Student: The target is the mannitol repressor protein from Gammaproteobacteria, possibly just one domain of it: MLLENAVAAELEKLLEFTRYFDYKHANDREIVIVGCAYIESLVKEIIKATFIPDEKEAHKLLNESAGALSSLVPRARLLYLLGVIPEVVYKDIQTVGRIRNEFAHKVNASFTDNTIVQLCGNLQWHIQSMFMQPPPGVGARNLYQVGVNQLVTYLVALPNLQRSKREKTN

The starting design is a 77-residue minibinder: MKEKARAAAKAALEYVKEKYGLEEIDEYLEEIDAAESEEEIKEVVRRFIRELKEENTPRSLKIALDFIGKYLAVLSL

Here is the predicted structure of the unmutated complex.
Amino acid sequence: MLLENAVAAELEKLLEFTRYFDYKHANDREIVIVGCAYIESLVKEIIKATFIPDEKEAHKLLNESAGALSSLVPRARLLYLLGVIPEVVYKDIQTVGRIRNEFAHKVNASFTDNTIVQLCGNLQWHIQSMFMQPPPGVGARNLYQVGVNQLVTYLVALPNLQRSKREKTN
Amino acid sequence: MKEKARAAAKAALEYVKEKYGLEEIDEYLEEIDAAESEEEIKEVVRRFIRELKEENTPRSLKIALDFIGKYLAVLSL
Repeated sequence: MLLENAVAAELEKLLEFTRYFDYKHANDREIVIVGCAYIESLVKEIIKATFIPDEKEAHKLLNESAGALSSLVPRARLLYLLGVIPEVVYKDIQTVGRIRNEFAHKVNASFTDNTIVQLCGNLQWHIQSMFMQPPPGVGARNLYQVGVNQLVTYLVALPNLQRSKREKTN
Repeated sequence: MKEKARAAAKAALEYVKEKYGLEEIDEYLEEIDAAESEEEIKEVVRRFIRELKEENTPRSLKIALDFIGKYLAVLSL
């Protein structure tokens, strides 16, 4: 695979994400569902790029309901234990999953709920990746959005990196 | 919304300028400072991204990725 073609695909995926992660028009539940879905898609692609390219065996592990890696947090745990993602990214993915679960289990969940506010405040990767703290008074929805934006930006580049490492060891 | 967009564009341009040593970023920073509307700021941002995509090297596309990520993050604050 040509390196510029792989980077171009990463850029197009990020641009697609920006069209669907609409800060002004999406309600709270929509932002959470879309944000988590993109992270799930990227984590799955990183795992596939890390493994031997055997689609049938990967499908059994990742897609089938009895598969050991059929859900987000076990997938992220594996990537952390393999050294593919740092602990802070792994912890943030767990937090994103917990936020999604809050919205899934509560009919009127919003970014004003105390539990959701606390979970958004626990997100840490954006502080390291941006080398700055959010300004005082930034709301939970905005913390979620910046956290997810920085996670997606980081994760989108990893499948190509993992494929490149695999080719070197073979 | 103009000042939020201006802050996001400047932060992202400064980030990639520092990371990649790009002196040409100063011209874009001047255009952002001179912009009189949110739409003018967005046009400068779109042009910057478009030129990086048209250059179409691994480096130019990586700069675009880093820029978009930072721009979106600051715009979210």

Where do they meet?

Tutor: On a mostly helical surface. Binder helix 4 runs from the target's Val7, Leu11 and Leu14, past Asn149 and Gln150, toward a patch formed by Met130, Met132, Pro134, Pro135 and Val146. Binder helix 3 adds salt bridges. All structures and outcomes here are computed from a model's assessment of the interface, not measured.

Student: Trial 1 puts L72E/S76R into the binder. What happens?

Tutor: The pair is predicted to be neutral, so the start remains the incumbent. Glu72 still touches target Thr18, but both positions lose their hydrogen bonds to target Asn149. New contacts, including a backbone hydrogen bond between Arg76 and target Asn142, may compensate.

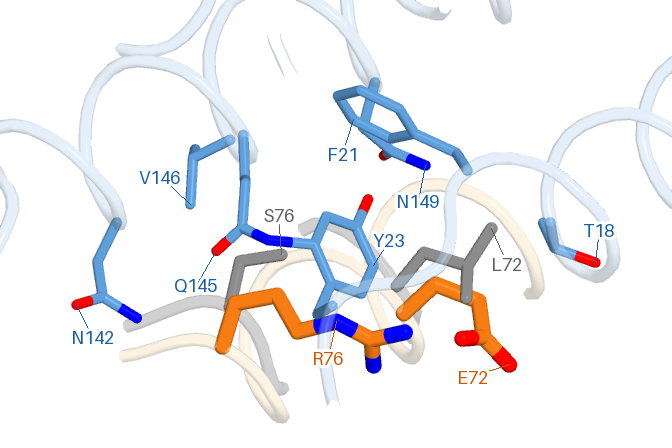
L72E/S76R near target Thr18, Asn142 and Asn149, with old side chains gray, new ones orange and target residues blue. Dashes in these pictures mark polar contacts in a single prediction; the text counts only contacts that most of the models share.

Student: What about K53R/L65W/L77M in trial 2?

Tutor: Predicted affinity decreases. In the incumbent, Lys53 pairs with target Glu12, Leu65 lies against target Leu11 and Leu14, and Leu77 meets the target's prolines. The variant cannot be placed reliably, so crowding by tryptophan is only a guess.

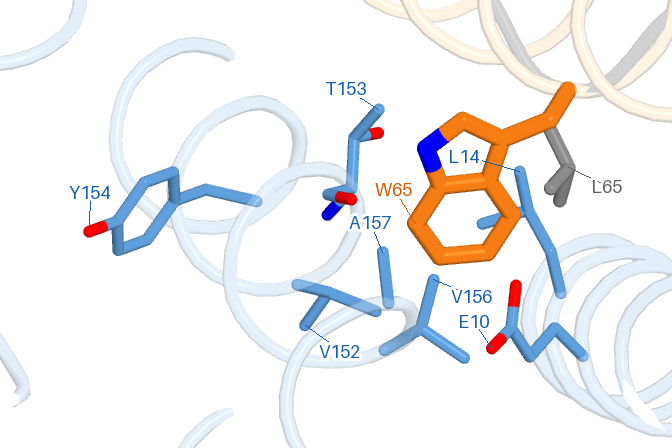
L65W overlaid on the earlier design's pose, near target Glu10, Leu14 and Val156.

Student: And N56E/L61F in trial 3?

Tutor: The calculation disfavors it. Binder loop residue Asn56 grazes target Glu4, and Leu61 rests on target Val7 and Ala8. Glutamate might repel Glu4, or the ring might fit poorly, but the new arrangement is too uncertain to tell.

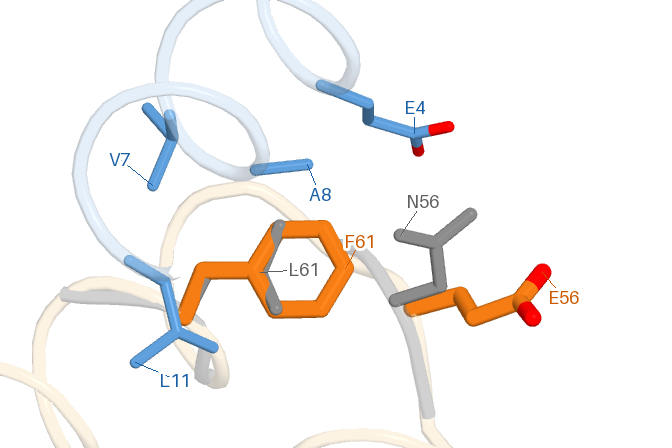
N56E/L61F beside target Glu4, Val7, Ala8 and Leu11.

Student: Trial 4 is L61Y/I68Y.

Tutor: This variant is less likely to bind, by the model. Both mutations put large rings with polar tips on helix 4, where Leu61 meets target Val7 and Ala8, and Ile68 meets target Leu14 and Leu15. That nonpolar stretch may prefer aliphatic partners, though no dependable pose emerges.

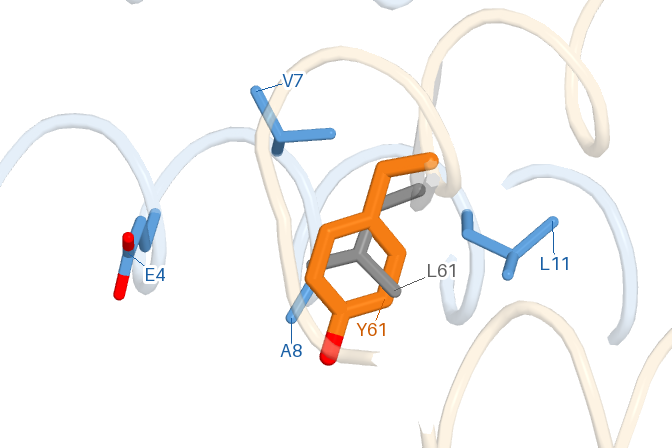
L61Y with target Glu4, Val7, Ala8 and Leu11.

Student: How does trial 5, V16I/P58E/L65R, fare?

Tutor: Predicted affinity is about unchanged, and the incumbent stays. Arg65 gives up target Leu11 but keeps Leu14 and forms a salt bridge with Glu10, perhaps an even trade. Glu58 retains target Leu3 and loses Glu4, while binder position 16 makes no steady contact either way.

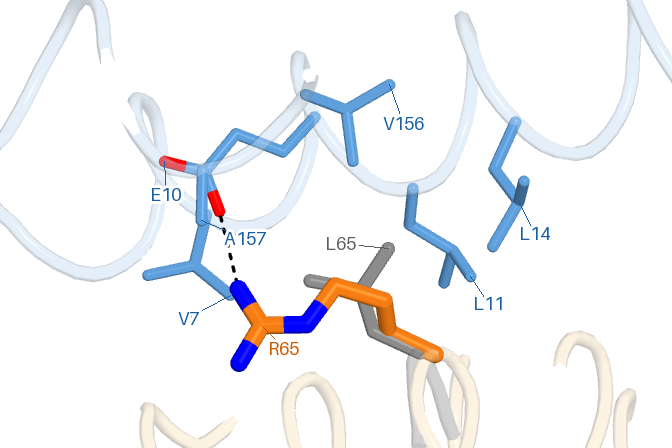
L65R among target Glu10, Leu11 and Leu14.

Student: What does G69K/A73Y do in trial 6?

Tutor: Predicted affinity increases, and this becomes the incumbent. On helix 4, Lys69 keeps glycine's backbone hydrogen bond to target Gln150, reaches target Ser129 and Met130, and bonds to the Ser129 backbone. Tyr73 adds target Met132 and Val146 to alanine's contacts. Flexible methionines accommodate rings well, and the larger side chains plausibly fill unused space, though neither can take sole credit.

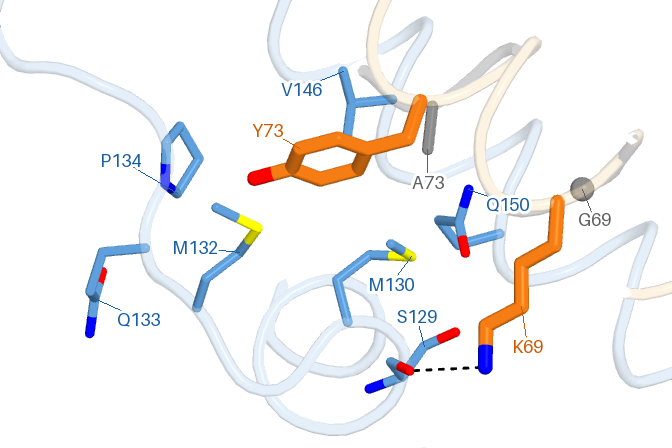
G69K/A73Y with target Ser129, Met130, Met132 and Gln150.

Student: Trial 7 adds K53A/L77F to that design.

Tutor: The calculation favors it, and both mutations carry forward. Terminal Phe77 keeps leucine's contacts with target Pro135, Val138 and Val146 and adds Pro134 and Asn142, consistent with the way aromatic faces stack against proline. Ala53, on helix 3, exchanges target Leu11 and the Glu12 salt bridge for Ala8. Binder Tyr73 also gains a hydrogen bond to the target's Gln133 backbone.

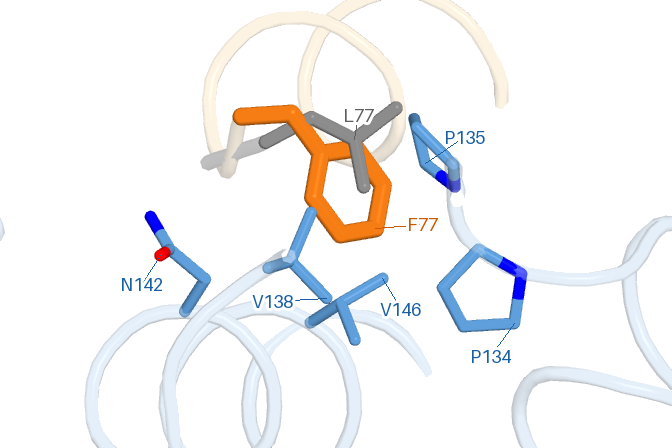
L77F beside target Pro134, Pro135, Val138 and Asn142.

Student: What comes of L61F/K69E in trial 8?

Tutor: Predicted affinity decreases sharply. Phe61 swaps target Glu4 for Leu11 while keeping Val7. Glu69 hydrogen-bonds to target Gln150 but loses the Ser129 backbone. Lysine can donate a hydrogen bond to a carbonyl and glutamate cannot, which may explain part of the drop.

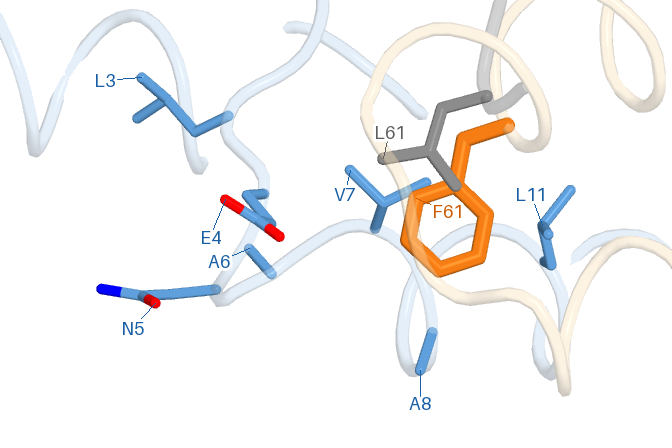
L61F near target Glu4, Val7 and Leu11.

Student: And trial 9, M1Q/K69I?

Tutor: It is far inferior by the score. Ile69 touches target Thr153 in place of Ser129, Met130 and Gln150, and Gln1 loses methionine's contact with target Lys24. A short, branched side chain probably cannot reproduce lysine's reach or polar tip.

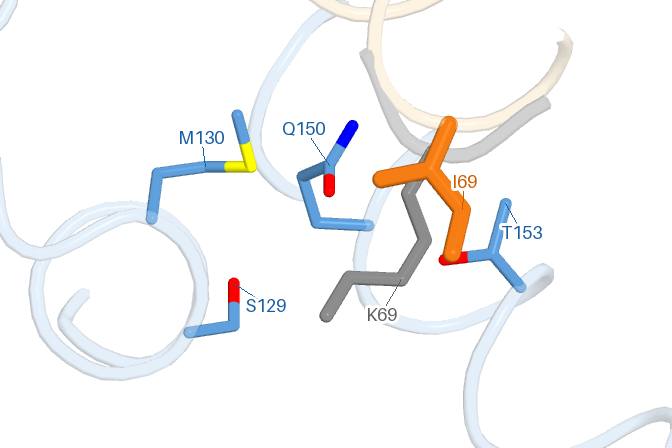
K69I with target Ser129, Met130, Gln150 and Thr153.

Student: Trial 10 tries L61V/F77L.

Tutor: That is predicted to be deleterious. Val61 no longer reaches target Glu4 or Val7, Leu77 loses target Pro134 and Asn142, and binder Tyr73 loses its bond to target Gln133. Smaller side chains seem to loosen both ends of helix 4.

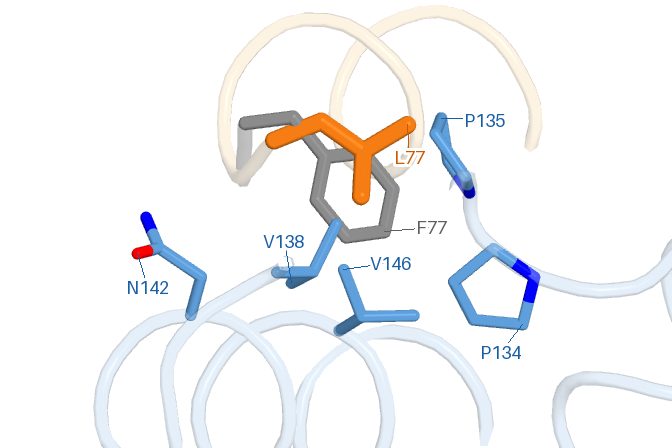
F77L beside target Pro134, Pro135 and Asn142.

Student: What about V45L/L72F/S76D in trial 11?

Tutor: By the model, it is much less likely to bind. The incumbent's Val45 only brushes target Leu15, whereas Leu72 and Ser76 both hydrogen-bond to target Asn149, the former through backbone. Added bulk and charge could disturb that region, but there is no trustworthy pose to check.

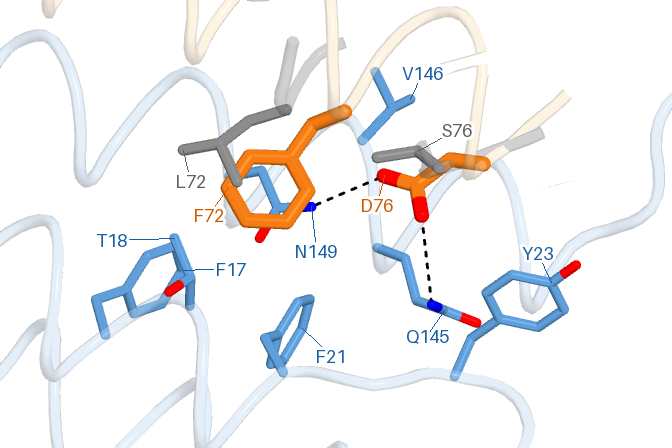
L72F/S76D near target Thr18, Gln145 and Asn149.

Student: Trial 12 brings R50I/A53N/L72G.

Tutor: The calculation strongly disfavors it and again cannot settle on a placement. Beforehand, Arg50 skims target Glu12, Ala53 meets target Ala8, and Leu72 sits against target Thr18 and Asn149. Glycine removes that side chain and tends to destabilize helices, so it is a plausible contributor.

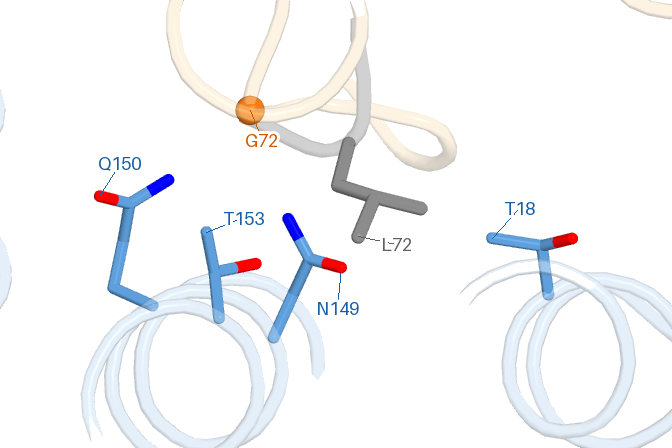
L72G with target Thr18, Asn149, Gln150 and Thr153.

Student: How about A12G/E38M/K42L in trial 13?

Tutor: Predicted affinity increases greatly, giving a new incumbent. Glu38 and Lys42 have no steady partners in the previous one, but Met38 and Leu42 both settle against target Tyr23, as does binder Ala5. Nonpolar residues on helix 3 may help by shielding that ring from water. Binder Glu39 also gains a salt bridge with target Arg19. Binder position 12 stays out of steady contact, and individual contributions are unresolved.

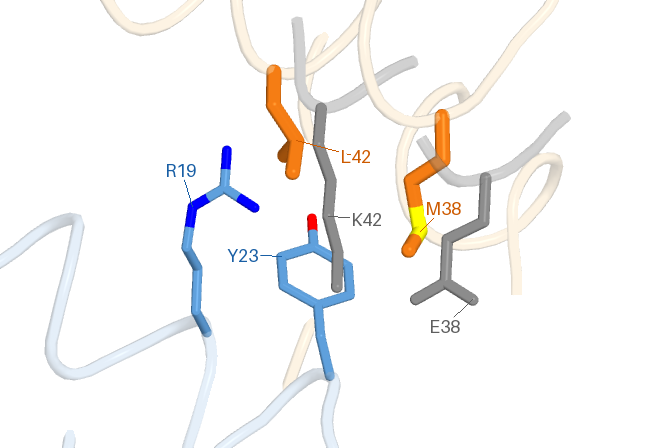
E38M/K42L beside target Arg19 and Tyr23.

Student: What follows from A5G/L72V in trial 14?

Tutor: The variant is inferior by the score. Gly5, on helix 1, keeps only a faint contact with target Tyr23, while Val72 still meets target Thr18 and Asn149. Reduced cover for the ring may matter, as may the lower helix propensity of both replacements.

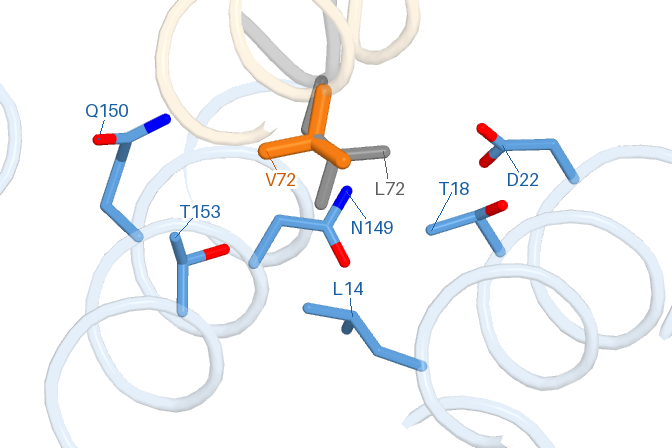
L72V near target Leu14, Thr18 and Asn149.

Student: Trial 15 is A53R/Y73F.

Tutor: It is predicted to be strongly deleterious. Arg53 leaves target Ala8 for Leu11 and a salt bridge with Glu12. Phe73 keeps the target's methionines but lacks the hydroxyl to bond with Gln133. Binder Ala5 and Leu42 also lose target Tyr23, and binder Glu39 loses target Arg19, so the cost may be spread across the interface.

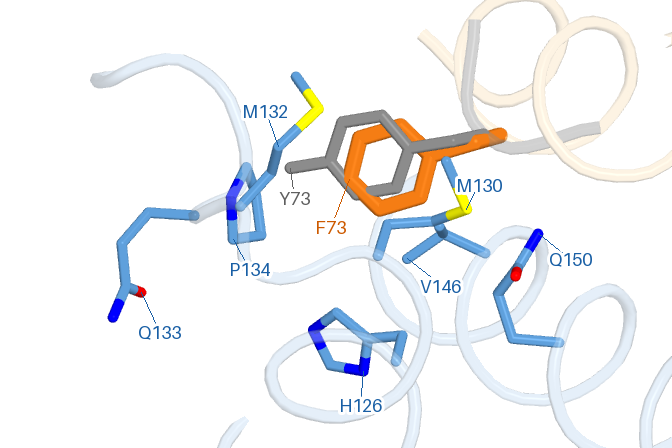
Y73F among target Met130, Met132 and Gln133.

Student: And Y73E/F77W in trial 16?

Tutor: Predicted affinity decreases steeply. Glu73 loses target Val146 and the Gln133 bond, leaving a charge beside the methionines. Trp77 gains target Met130 and Leu143 and loses Asn142. The binder shifts, and its Ala5 and Leu42 come off target Tyr23, suggesting that local gains can disrupt distant contacts.

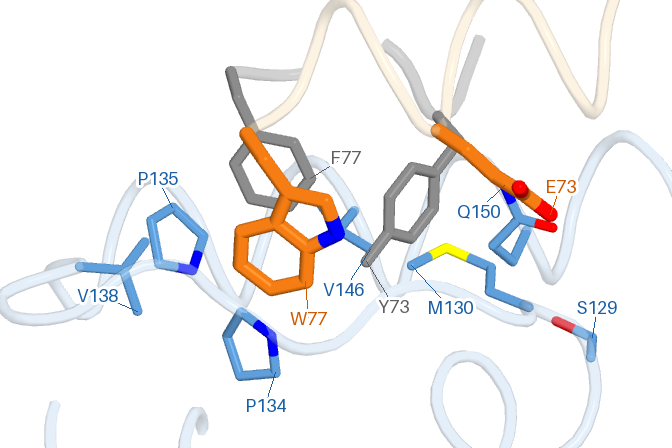
Y73E/F77W with target Met130, Pro134, Pro135 and Val146.

Student: What does L65F/Y73F do in trial 17?

Tutor: It is disfavored by the calculation. Phe65 lies more firmly than leucine against target Leu11, Val156 and Ala157. Phe73 preserves tyrosine's nonpolar contacts but again loses the target Gln133 backbone. That points to a useful hydroxyl, although Y73F is never tested alone.

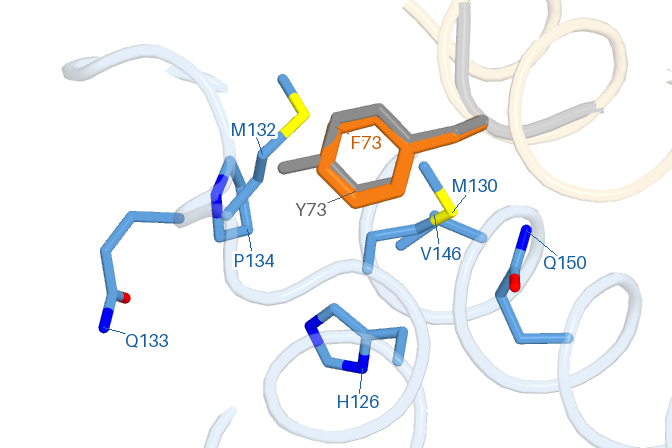
Y73F beside target Met132, Gln133 and Val146.

Student: Trial 18 introduces K69G/L72F.

Tutor: Binding becomes much less likely, by the model. Phe72 adds target Leu14 to Thr18 and Asn149, but Gly69 loses the hydrogen bonds to target Ser129 and Gln150 and makes only glancing contacts. Losing lysine may outweigh anything the ring offers, or the ring may itself be unhelpful.

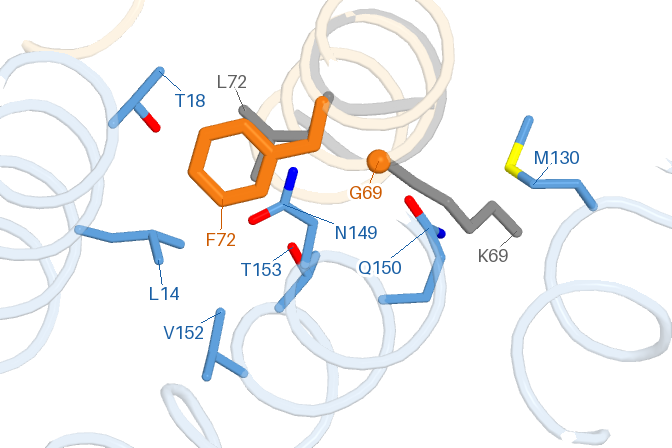
K69G/L72F near target Leu14, Thr18, Met130 and Gln150.

Student: Which design is best overall?

Tutor: The one from trial 13, carrying A12G/E38M/K42L/K53A/G69K/A73Y/L77F. It is far superior to the start by the score, and its interface is predicted with confidence. Its sequence is: MKEKARAAAKAGLEYVKEKYGLEEIDEYLEEIDAAESMEEILEVVRRFIRELAEENTPRSLKIALDFIKKYLYVLSF

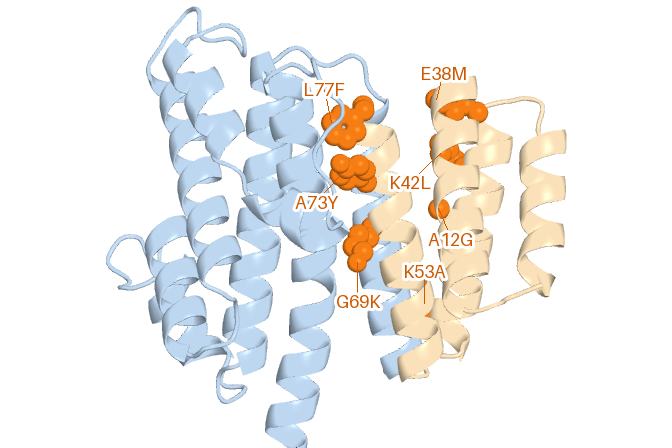
The final complex, with the target pale blue, the binder pale orange and side chains that differ from the start as orange spheres.

Student: So what does this target want from a binder?

Tutor: The predictions favor engaging two patches, with the caveat that every mutation comes in a group. At the target's methionine and proline patch, they favor a long hydrogen-bond donor, Lys69, for the target's Ser129 backbone. Next to it they favor Tyr73, with a ring for the methionines and a hydroxyl for the target's Gln133 backbone, and Phe77 against the prolines. Around target Tyr23, they favor nonpolar side chains at binder positions 5, 38 and 42, with Glu39 pairing with target Arg19.

Elsewhere, the favored binder keeps Leu72 and a small, polar Ser76 by target Asn149, and modest aliphatic residues, Ala53, Leu61 and Ile68, along the target's first helix. Glutamate at binder position 72 and arginine at 65 appear tolerated in early combinations, without gain.

The calculation disfavors combinations that replace binder Lys69, Tyr73 or Phe77, put aromatic rings at 61, 65, 68 or 72, or trim 61 or 72. An extra salt bridge or a larger ring is not expected to pay if the binder loses its bonds to the target's backbone or its cover over Tyr23.